# Reading a minibinder interface on an H2TH domain protein

The target is a DNA glycosylase/AP lyase H2TH DNA-binding domain-containing protein from Actinomycetota.

Target sequence, possibly a single domain: MDQARLAGVGNLIADEALWKAGLDPRRPASSLTTAETRRLHRHLRAVVSDLLERGGSHLGDLLAARVPGGRCPRDGEPLARDQVGGRTTWWCPRHQR

Starting minibinder, 63 residues: MKKKTKKEILLELAEQALDALFLFLLFISKSSSDNGDDKKDETIFEVIFEFADFFELLLKELE

Backbone model:
Amino acid sequence: MDQARLAGVGNLIADEALWKAGLDPRRPASSLTTAETRRLHRHLRAVVSDLLERGGSHLGDLLAARVPGGRCPRDGEPLARDQVGGRTTWWCPRHQR
Amino acid sequence: MKKKTKKEILLELAEQALDALFLFLLFISKSSSDNGDDKKDETIFEVIFEFADFFELLLKELE
Repeated sequence: MDQARLAGVGNLIADEALWKAGLDPRRPASSLTTAETRRLHRHLRAVVSDLLERGGSHLGDLLAARVPGGRCPRDGEPLARDQVGGRTTWWCPRHQR
Repeated sequence: MKKKTKKEILLELAEQALDALFLFLLFISKSSSDNGDDKKDETIFEVIFEFADFFELLLKELE
């Protein structure tokens, strides 16, 4: 089995949901407010549903931008990149807090 | 006899897992204990990724 393909789905889900929810991936999980947790839950549901129902048709904008020199599709900010838990994550430092 | 598609089964399982994740996140944010949570200091990215690992395994089993 191609490990990169399976890990790609998990990375995709995490990066997309956090980008949509406006949350910095490096936040401690325990630091989220109730409102932030509800927002993340909603966006996680939407991302998973899109993958299963529509093959991920609404995920392409951020997915394509996750390259060196890539910019946030919402606001044009250069995307940040870092290793978190041994995995690369990309986020917009302007609106993901 | 039920005629649930594989897709419907995955959505139901995913919904249940996401609801459990939601409750877990609410619990750890309300629980300010120092040693009570194994997820206390993990980043939100890592927590989601653990869920996504389970989800990917589930997809493989249902294919």

The binder meets the site with two helices and a connecting loop. Helix 1 lies along the target helix running from T34 to E53. The loop and the start of helix 2 form backbone hydrogen bonds with target P25, R27 and A29. Helix 2 then passes target L18, A14 and R87 on its way toward target G10 and L6.

All structures and outcomes here are computed, so each verdict rests on prediction rather than on a laboratory measurement. Each candidate makes two substitutions in the baseline, the best binder so far, and its outcome belongs to the pair.

## Helix 2 and its neighbors

Candidate 1 makes E46M and L59A. Binder E46 rests against target V84 and G85, while binder L59 only grazes target L52. Computed binding is essentially unchanged, so the starting design remains the baseline. M46 keeps the same partners, and A59 meets target L51. The charge at position 46 seems to matter little.

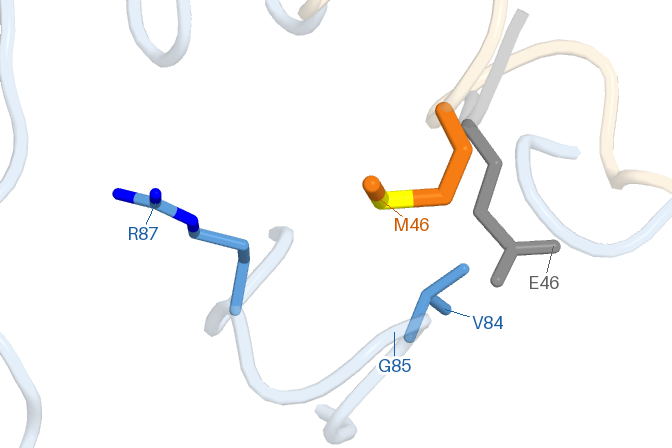
E46M beside target V84, G85 and R87, with the old side chain gray, the new one orange and target residues blue. Here and below, any dashes link polar atoms that lie close in one sampled model; the text goes by what most predictions agree on, which may be fewer bonds.

Candidate 2 combines T43P and I48V. In the binder loop, T43 touches target R26 and V84; on helix 2, I48 sits among target A14, L18, L40 and L44. The prediction stays level, and neither substitution is kept. Proline preserves both loop contacts, while valine loses only target L18. This hydrophobic patch apparently accepts a side chain one carbon smaller.

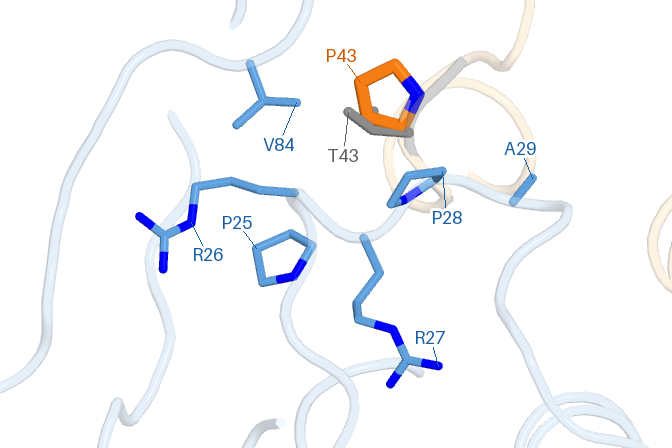
T43P with the target stretch from P25 to A29 and target V84.

Candidate 3 pairs L21A with F45Y. Binder L21 brushes target L44, whereas F45 nestles among target A14, L18, P25, V84, R87 and T89. Computed binding goes down. Y45 keeps those neighbors and adds a hydrogen bond to target N11, but A21 has no lasting contact and helix 1 loses packing elsewhere. Burying a hydroxyl may cost more than its bond repays, or alanine may support helix 1 less well.

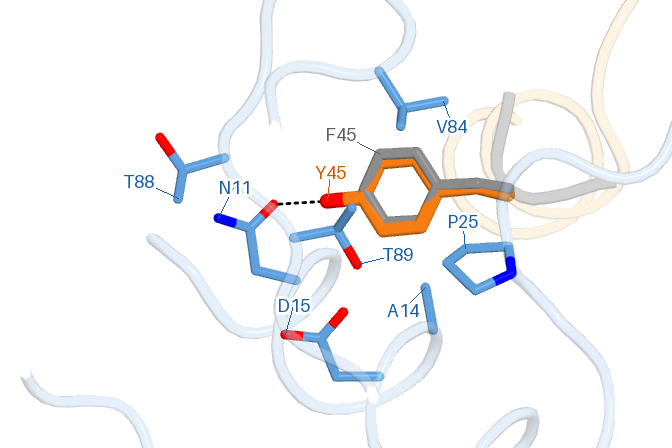
F45Y among target residues including N11, A14, P25 and V84.

Candidate 4 makes E15F and I48V. Binder E15 forms a salt bridge with target R45, and I48 occupies the patch around target A14 and L44. The result is a predicted gain, and both substitutions enter the baseline. F15 lies against target R45, while the valine again gives up target L18. An aromatic ring can pack well on arginine's long chain and flat head. Candidate 2 hints that I48V contributes little, although neither substitution is tested alone.

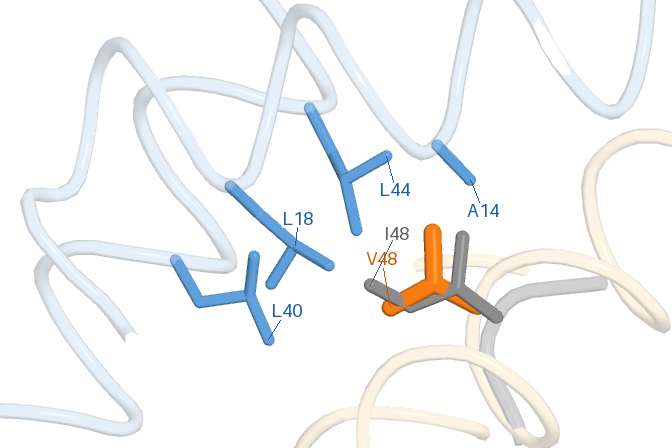
I48V facing target A14, L18, L40 and L44.

Candidate 5 introduces D19P and F55W. Binder D19 hydrogen-bonds to target H41, and F55 covers target I13, V48 and L52. Computed binding falls sharply. P19 touches the histidine without that bond, W55 keeps the same partners, and binder F51 loses target V48. Proline lacks the backbone NH that a helix uses, so it may distort helix 1; the larger ring could also displace its neighbor.

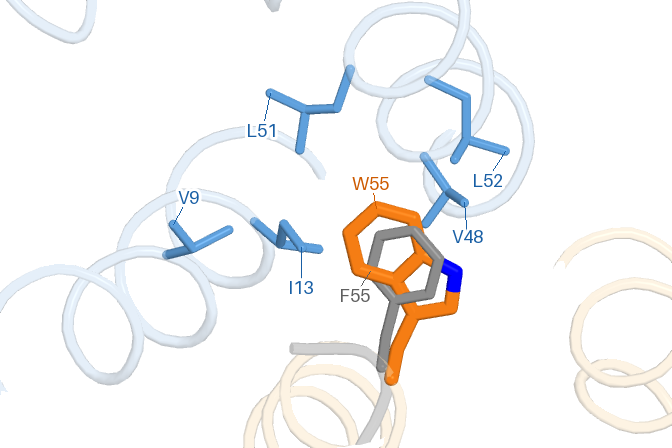
F55W near target V9, I13, V48, L51 and L52.

Candidate 6 replaces two alanines through A14L and A52D. Binder A14 scarcely reaches target V48, and A52 sits against target G10 and I13. This is expected to be a weaker binder. L14 now packs against target V48, and D52 hydrogen-bonds to the backbone of target L12, I13 and A14, yet other helix 2 contacts disappear. Stripping water from a carboxylate and fitting it so close to the target may outweigh the new bonds.

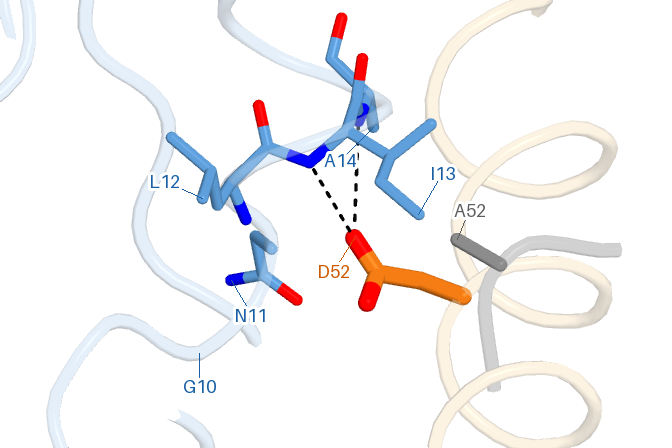
A52D alongside the target segment from G10 to A14.

Candidate 7 carries A52G and E63Q. Binder A52 contacts target G10 and I13, while the terminal E63 has no regular partner. Computed binding goes up, making this the baseline. G52 only skims the target and Q63 remains free, but binder F51 gains target I13 and binder F55 gains target V9. Glycine usually costs helix stability; here, removing a methyl group may let the nearby rings settle closer.

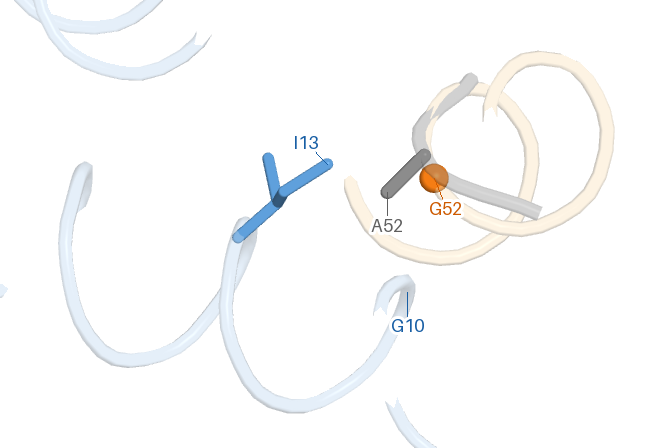
A52G opposite target G10 and I13.

## Helix 1 and the junction with the loop

Candidate 8 makes F22I and E42K. Binder F22 spans target T37, R38 and H41, and E42 shares a backbone hydrogen bond with target A29. A predicted loss follows. K42 retains the backbone bond, but I22 no longer reaches target R38. Reduced coverage is one plausible cause; another is the added positive charge near an arginine-bearing target loop.

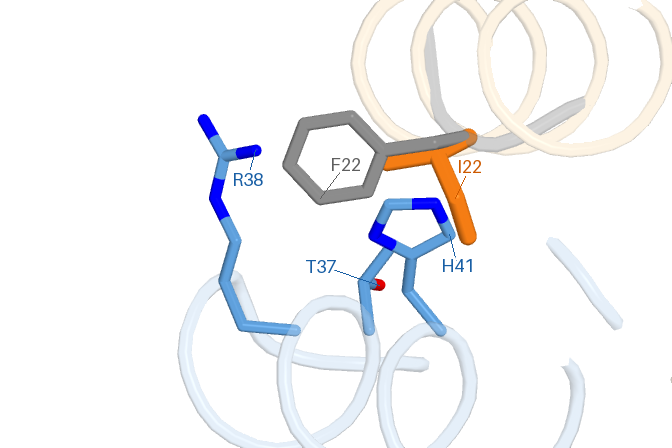
F22I against target T37, R38 and H41.

Candidate 9 combines I28L and I44V. Binder I28 touches target A29 and S30, while I44 fills a pocket lined by target L18, P25, A29, L32 and L40. Computed binding holds steady, and the baseline stands. Both new residues lose target A29, and V44 also loses target L40. Its remaining packing and its backbone bond to target R27 appear sufficient.

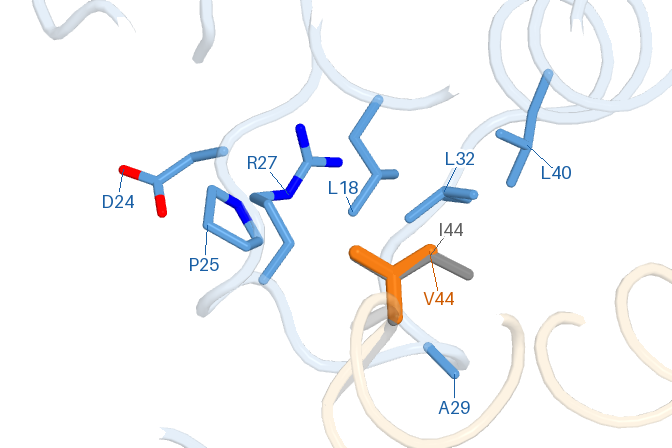
I44V with target residues including L18, P25, A29, L32 and L40.

Candidate 10 pairs L26Y with G52P. Binder L26 lies on target T34 and T37, and G52 lightly touches target G10 and I13. The predicted loss is large. Y26 keeps only target T34. P52 packs against the residues glycine skimmed, while binder F51 loses target I13 and binder F55 loses target V48. Proline may bend helix 2 or hold it away, though tyrosine could share the blame.

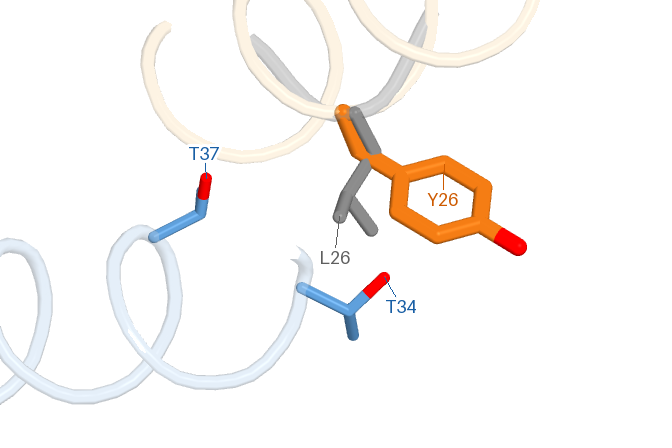
L26Y next to target T34 and T37.

Candidate 11 introduces L18E and I44F. Binder L18 rests on target L44 and R45, and I44 occupies the pocket between target P25 and L40. The design is expected to be a much weaker binder. E18 gains a salt bridge to target R45. F44 spreads along the target loop but loses target L40, and neighboring helix 2 residues shed hydrophobic contacts. A charge beside target L44, an oversized ring in the pocket, or both could explain the drop.

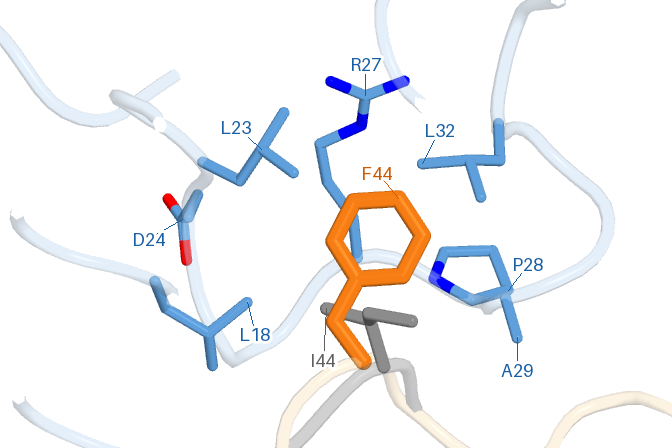
I44F amid target residues including L18, L23, R27, P28 and L32.

Candidate 12 makes F15W and E42M. Binder F15 leans on target R45, while E42 bonds through its backbone to target A29. Computed binding declines. W15 adds target V48 and M42 keeps the backbone bond, although binder F55 loses target V9. These contacts offer no clear explanation.

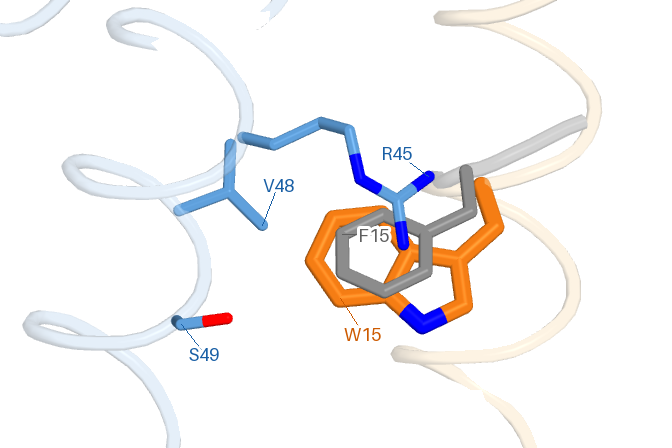
F15W beside target R45, V48 and S49.

Candidate 13 carries L18I and T43S. Binder L18 contacts target L44 and R45, and T43 contacts target R26 and V84. There is no appreciable predicted change, so neither is adopted. I18 keeps its predecessor's partners and adds target H41 and V48, while S43 loses target V84. Position 18 seems to tolerate another hydrophobic shape of the same size.

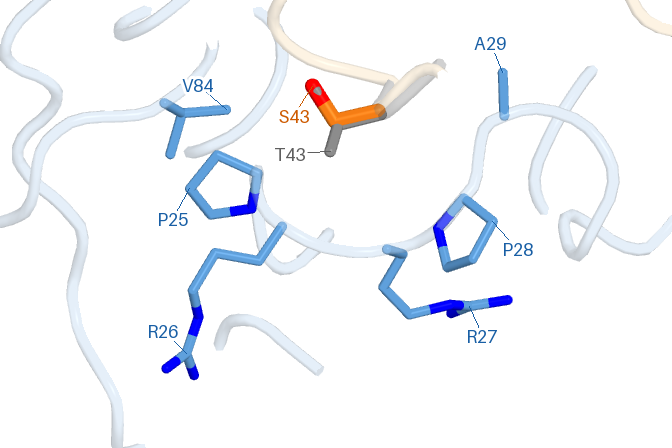
T43S near target V84 and the target loop from P25 to A29.

## Along helix 2, from the pocket to target L6

Candidate 14 combines L21W and F49Q. Binder L21 makes marginal contact with target L44, while F49 lies across target G10, N11 and R87. Computed binding goes down steeply. Q49 retains those partners and hydrogen-bonds to target N11; W21 finds no stable partner on the target. The polar amide may be a poor replacement for nonpolar packing, or tryptophan may disturb the fit between the binder's helices.

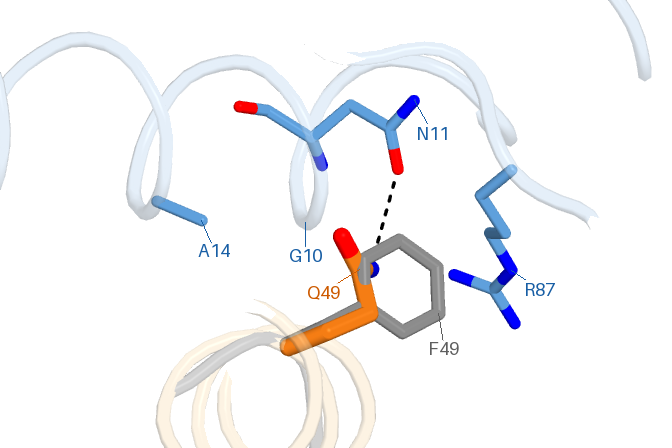
F49Q with target G10, N11, A14 and R87.

Candidate 15 makes L26S and E56T. Binder L26 covers target T34 and T37, and E56 touches target V9. The pair brings a predicted loss. S26 only just reaches target T37, and T56 contacts target L6 instead of V9. Shortening either side chain may sacrifice useful packing, and threonine is also less suited to a helix than glutamate.

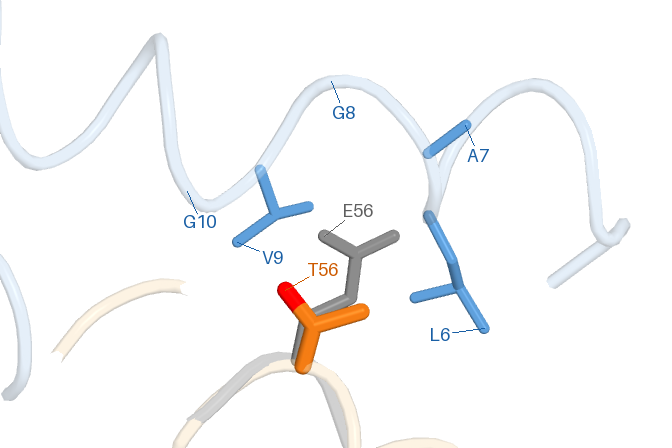
E56T along the target segment from L6 to G10.

Candidate 16 pairs L11R with F49L. Binder L11 sits against target L52, and F49 against target G10, N11 and R87. This is expected to be a stronger binder and becomes the baseline. R11 keeps target L52 while forming a salt bridge with target E53. L49 retains target N11 and R87, and binder D53 gains a salt bridge to that arginine. Arginine at position 11 plausibly supplies both packing and charge, while the smaller leucine may make room for the other ion pair. Their contributions cannot be separated.

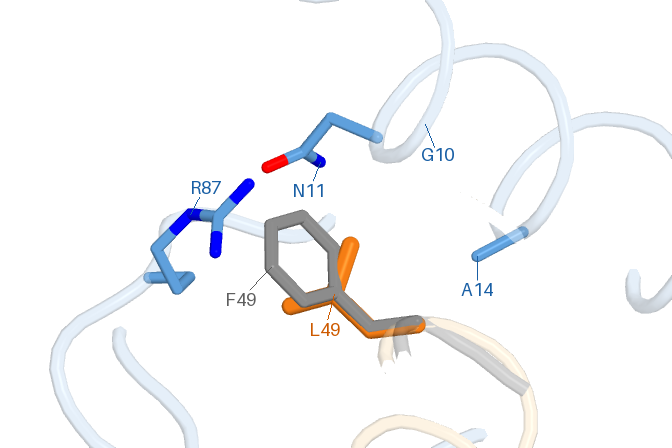
F49L facing target G10, N11, A14 and R87.

Candidate 17 introduces I44V and E56Q. Binder I44 fills its pocket beside target L18, and E56 hydrogen-bonds to the backbone of target V9 and G10. Computed binding is about the same, leaving the baseline in place. V44 again loses target A29 and L40, but binder V48 picks up the latter. Q56 preserves the hydrogen bonds, suggesting that they need an acceptor with enough reach more than a charge.

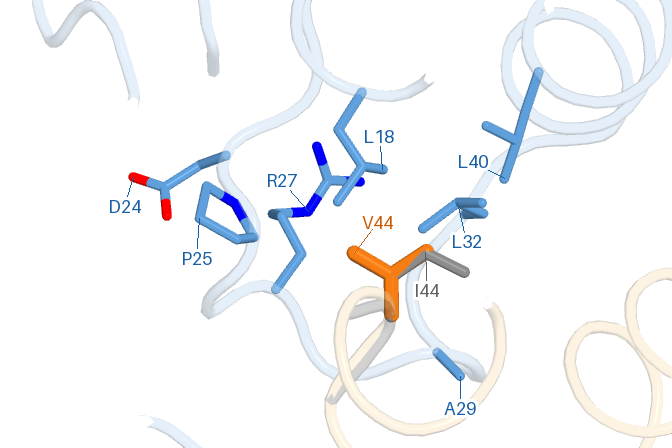
I44V surrounded by target residues including L18, R27, L32 and L40.

Candidate 18 makes K40A and I44V. Binder K40 has no persistent contact in this baseline, while I44 touches target L18, P25, A29, L32 and L40. The prediction is effectively a tie, and neither is kept. A40 grazes target S30, and binder V48 again takes up the contact with target L40 that V44 loses. The pocket appears to accept either branched side chain.

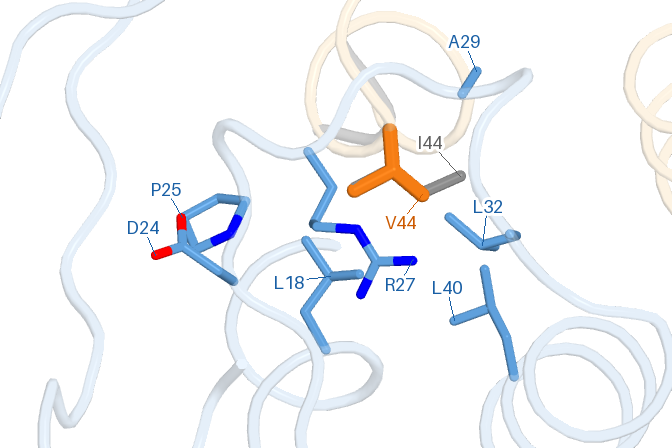
I44V with target P25, R27, A29 and nearby residues.

## The interface as a whole

Candidate 16 is the best design overall, with a large predicted gain over the start. It carries L11R, E15F, I48V, F49L, A52G and E63Q.

Final sequence: MKKKTKKEILRELAFQALDALFLFLLFISKSSSDNGDDKKDETIFEVVLEFGDFFELLLKELQ

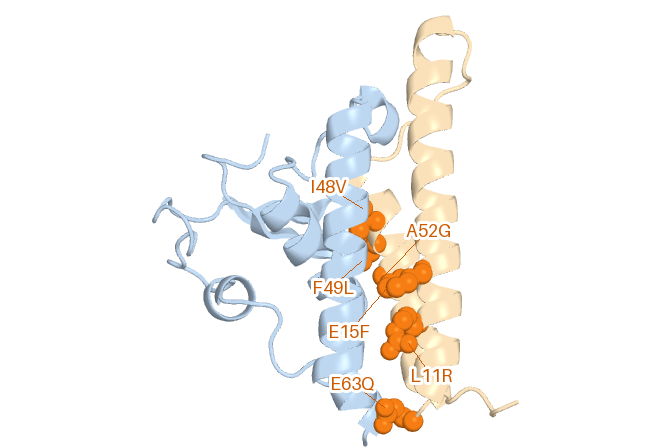
The final complex, with the target pale blue, the binder pale orange and side chains that differ from the start as orange spheres.

The predictions favor a hydrophobic center held beside backbone hydrogen bonds. On the binder, that means isoleucine or valine at 44 and 48, phenylalanine at 45 and a nonpolar residue such as leucine at 49. Farther along helix 2, they favor minimal bulk at 52, with glycine between the rings of F51 and F55, and glutamate or glutamine at 56 to reach the target backbone.

On helix 1, the favored designs have phenylalanine at 15 and 22, leucine or isoleucine at 18, and leucine at 26. Complementary charges flank this packing: binder R11 pairs with target E53, and binder D53 with target R87. Binder positions 28, 40, 43, 46 and 59 tolerate the replacements tried.

Because substitutions come in pairs, the warnings remain inferences. The predictions argue against proline within either helix, larger rings at already packed positions, and charged or polar groups at binder positions 18, 45, 49 and 52. An added hydrogen bond or salt bridge accompanies several predicted losses, so polar contacts look most useful where they leave the hydrophobic fit intact.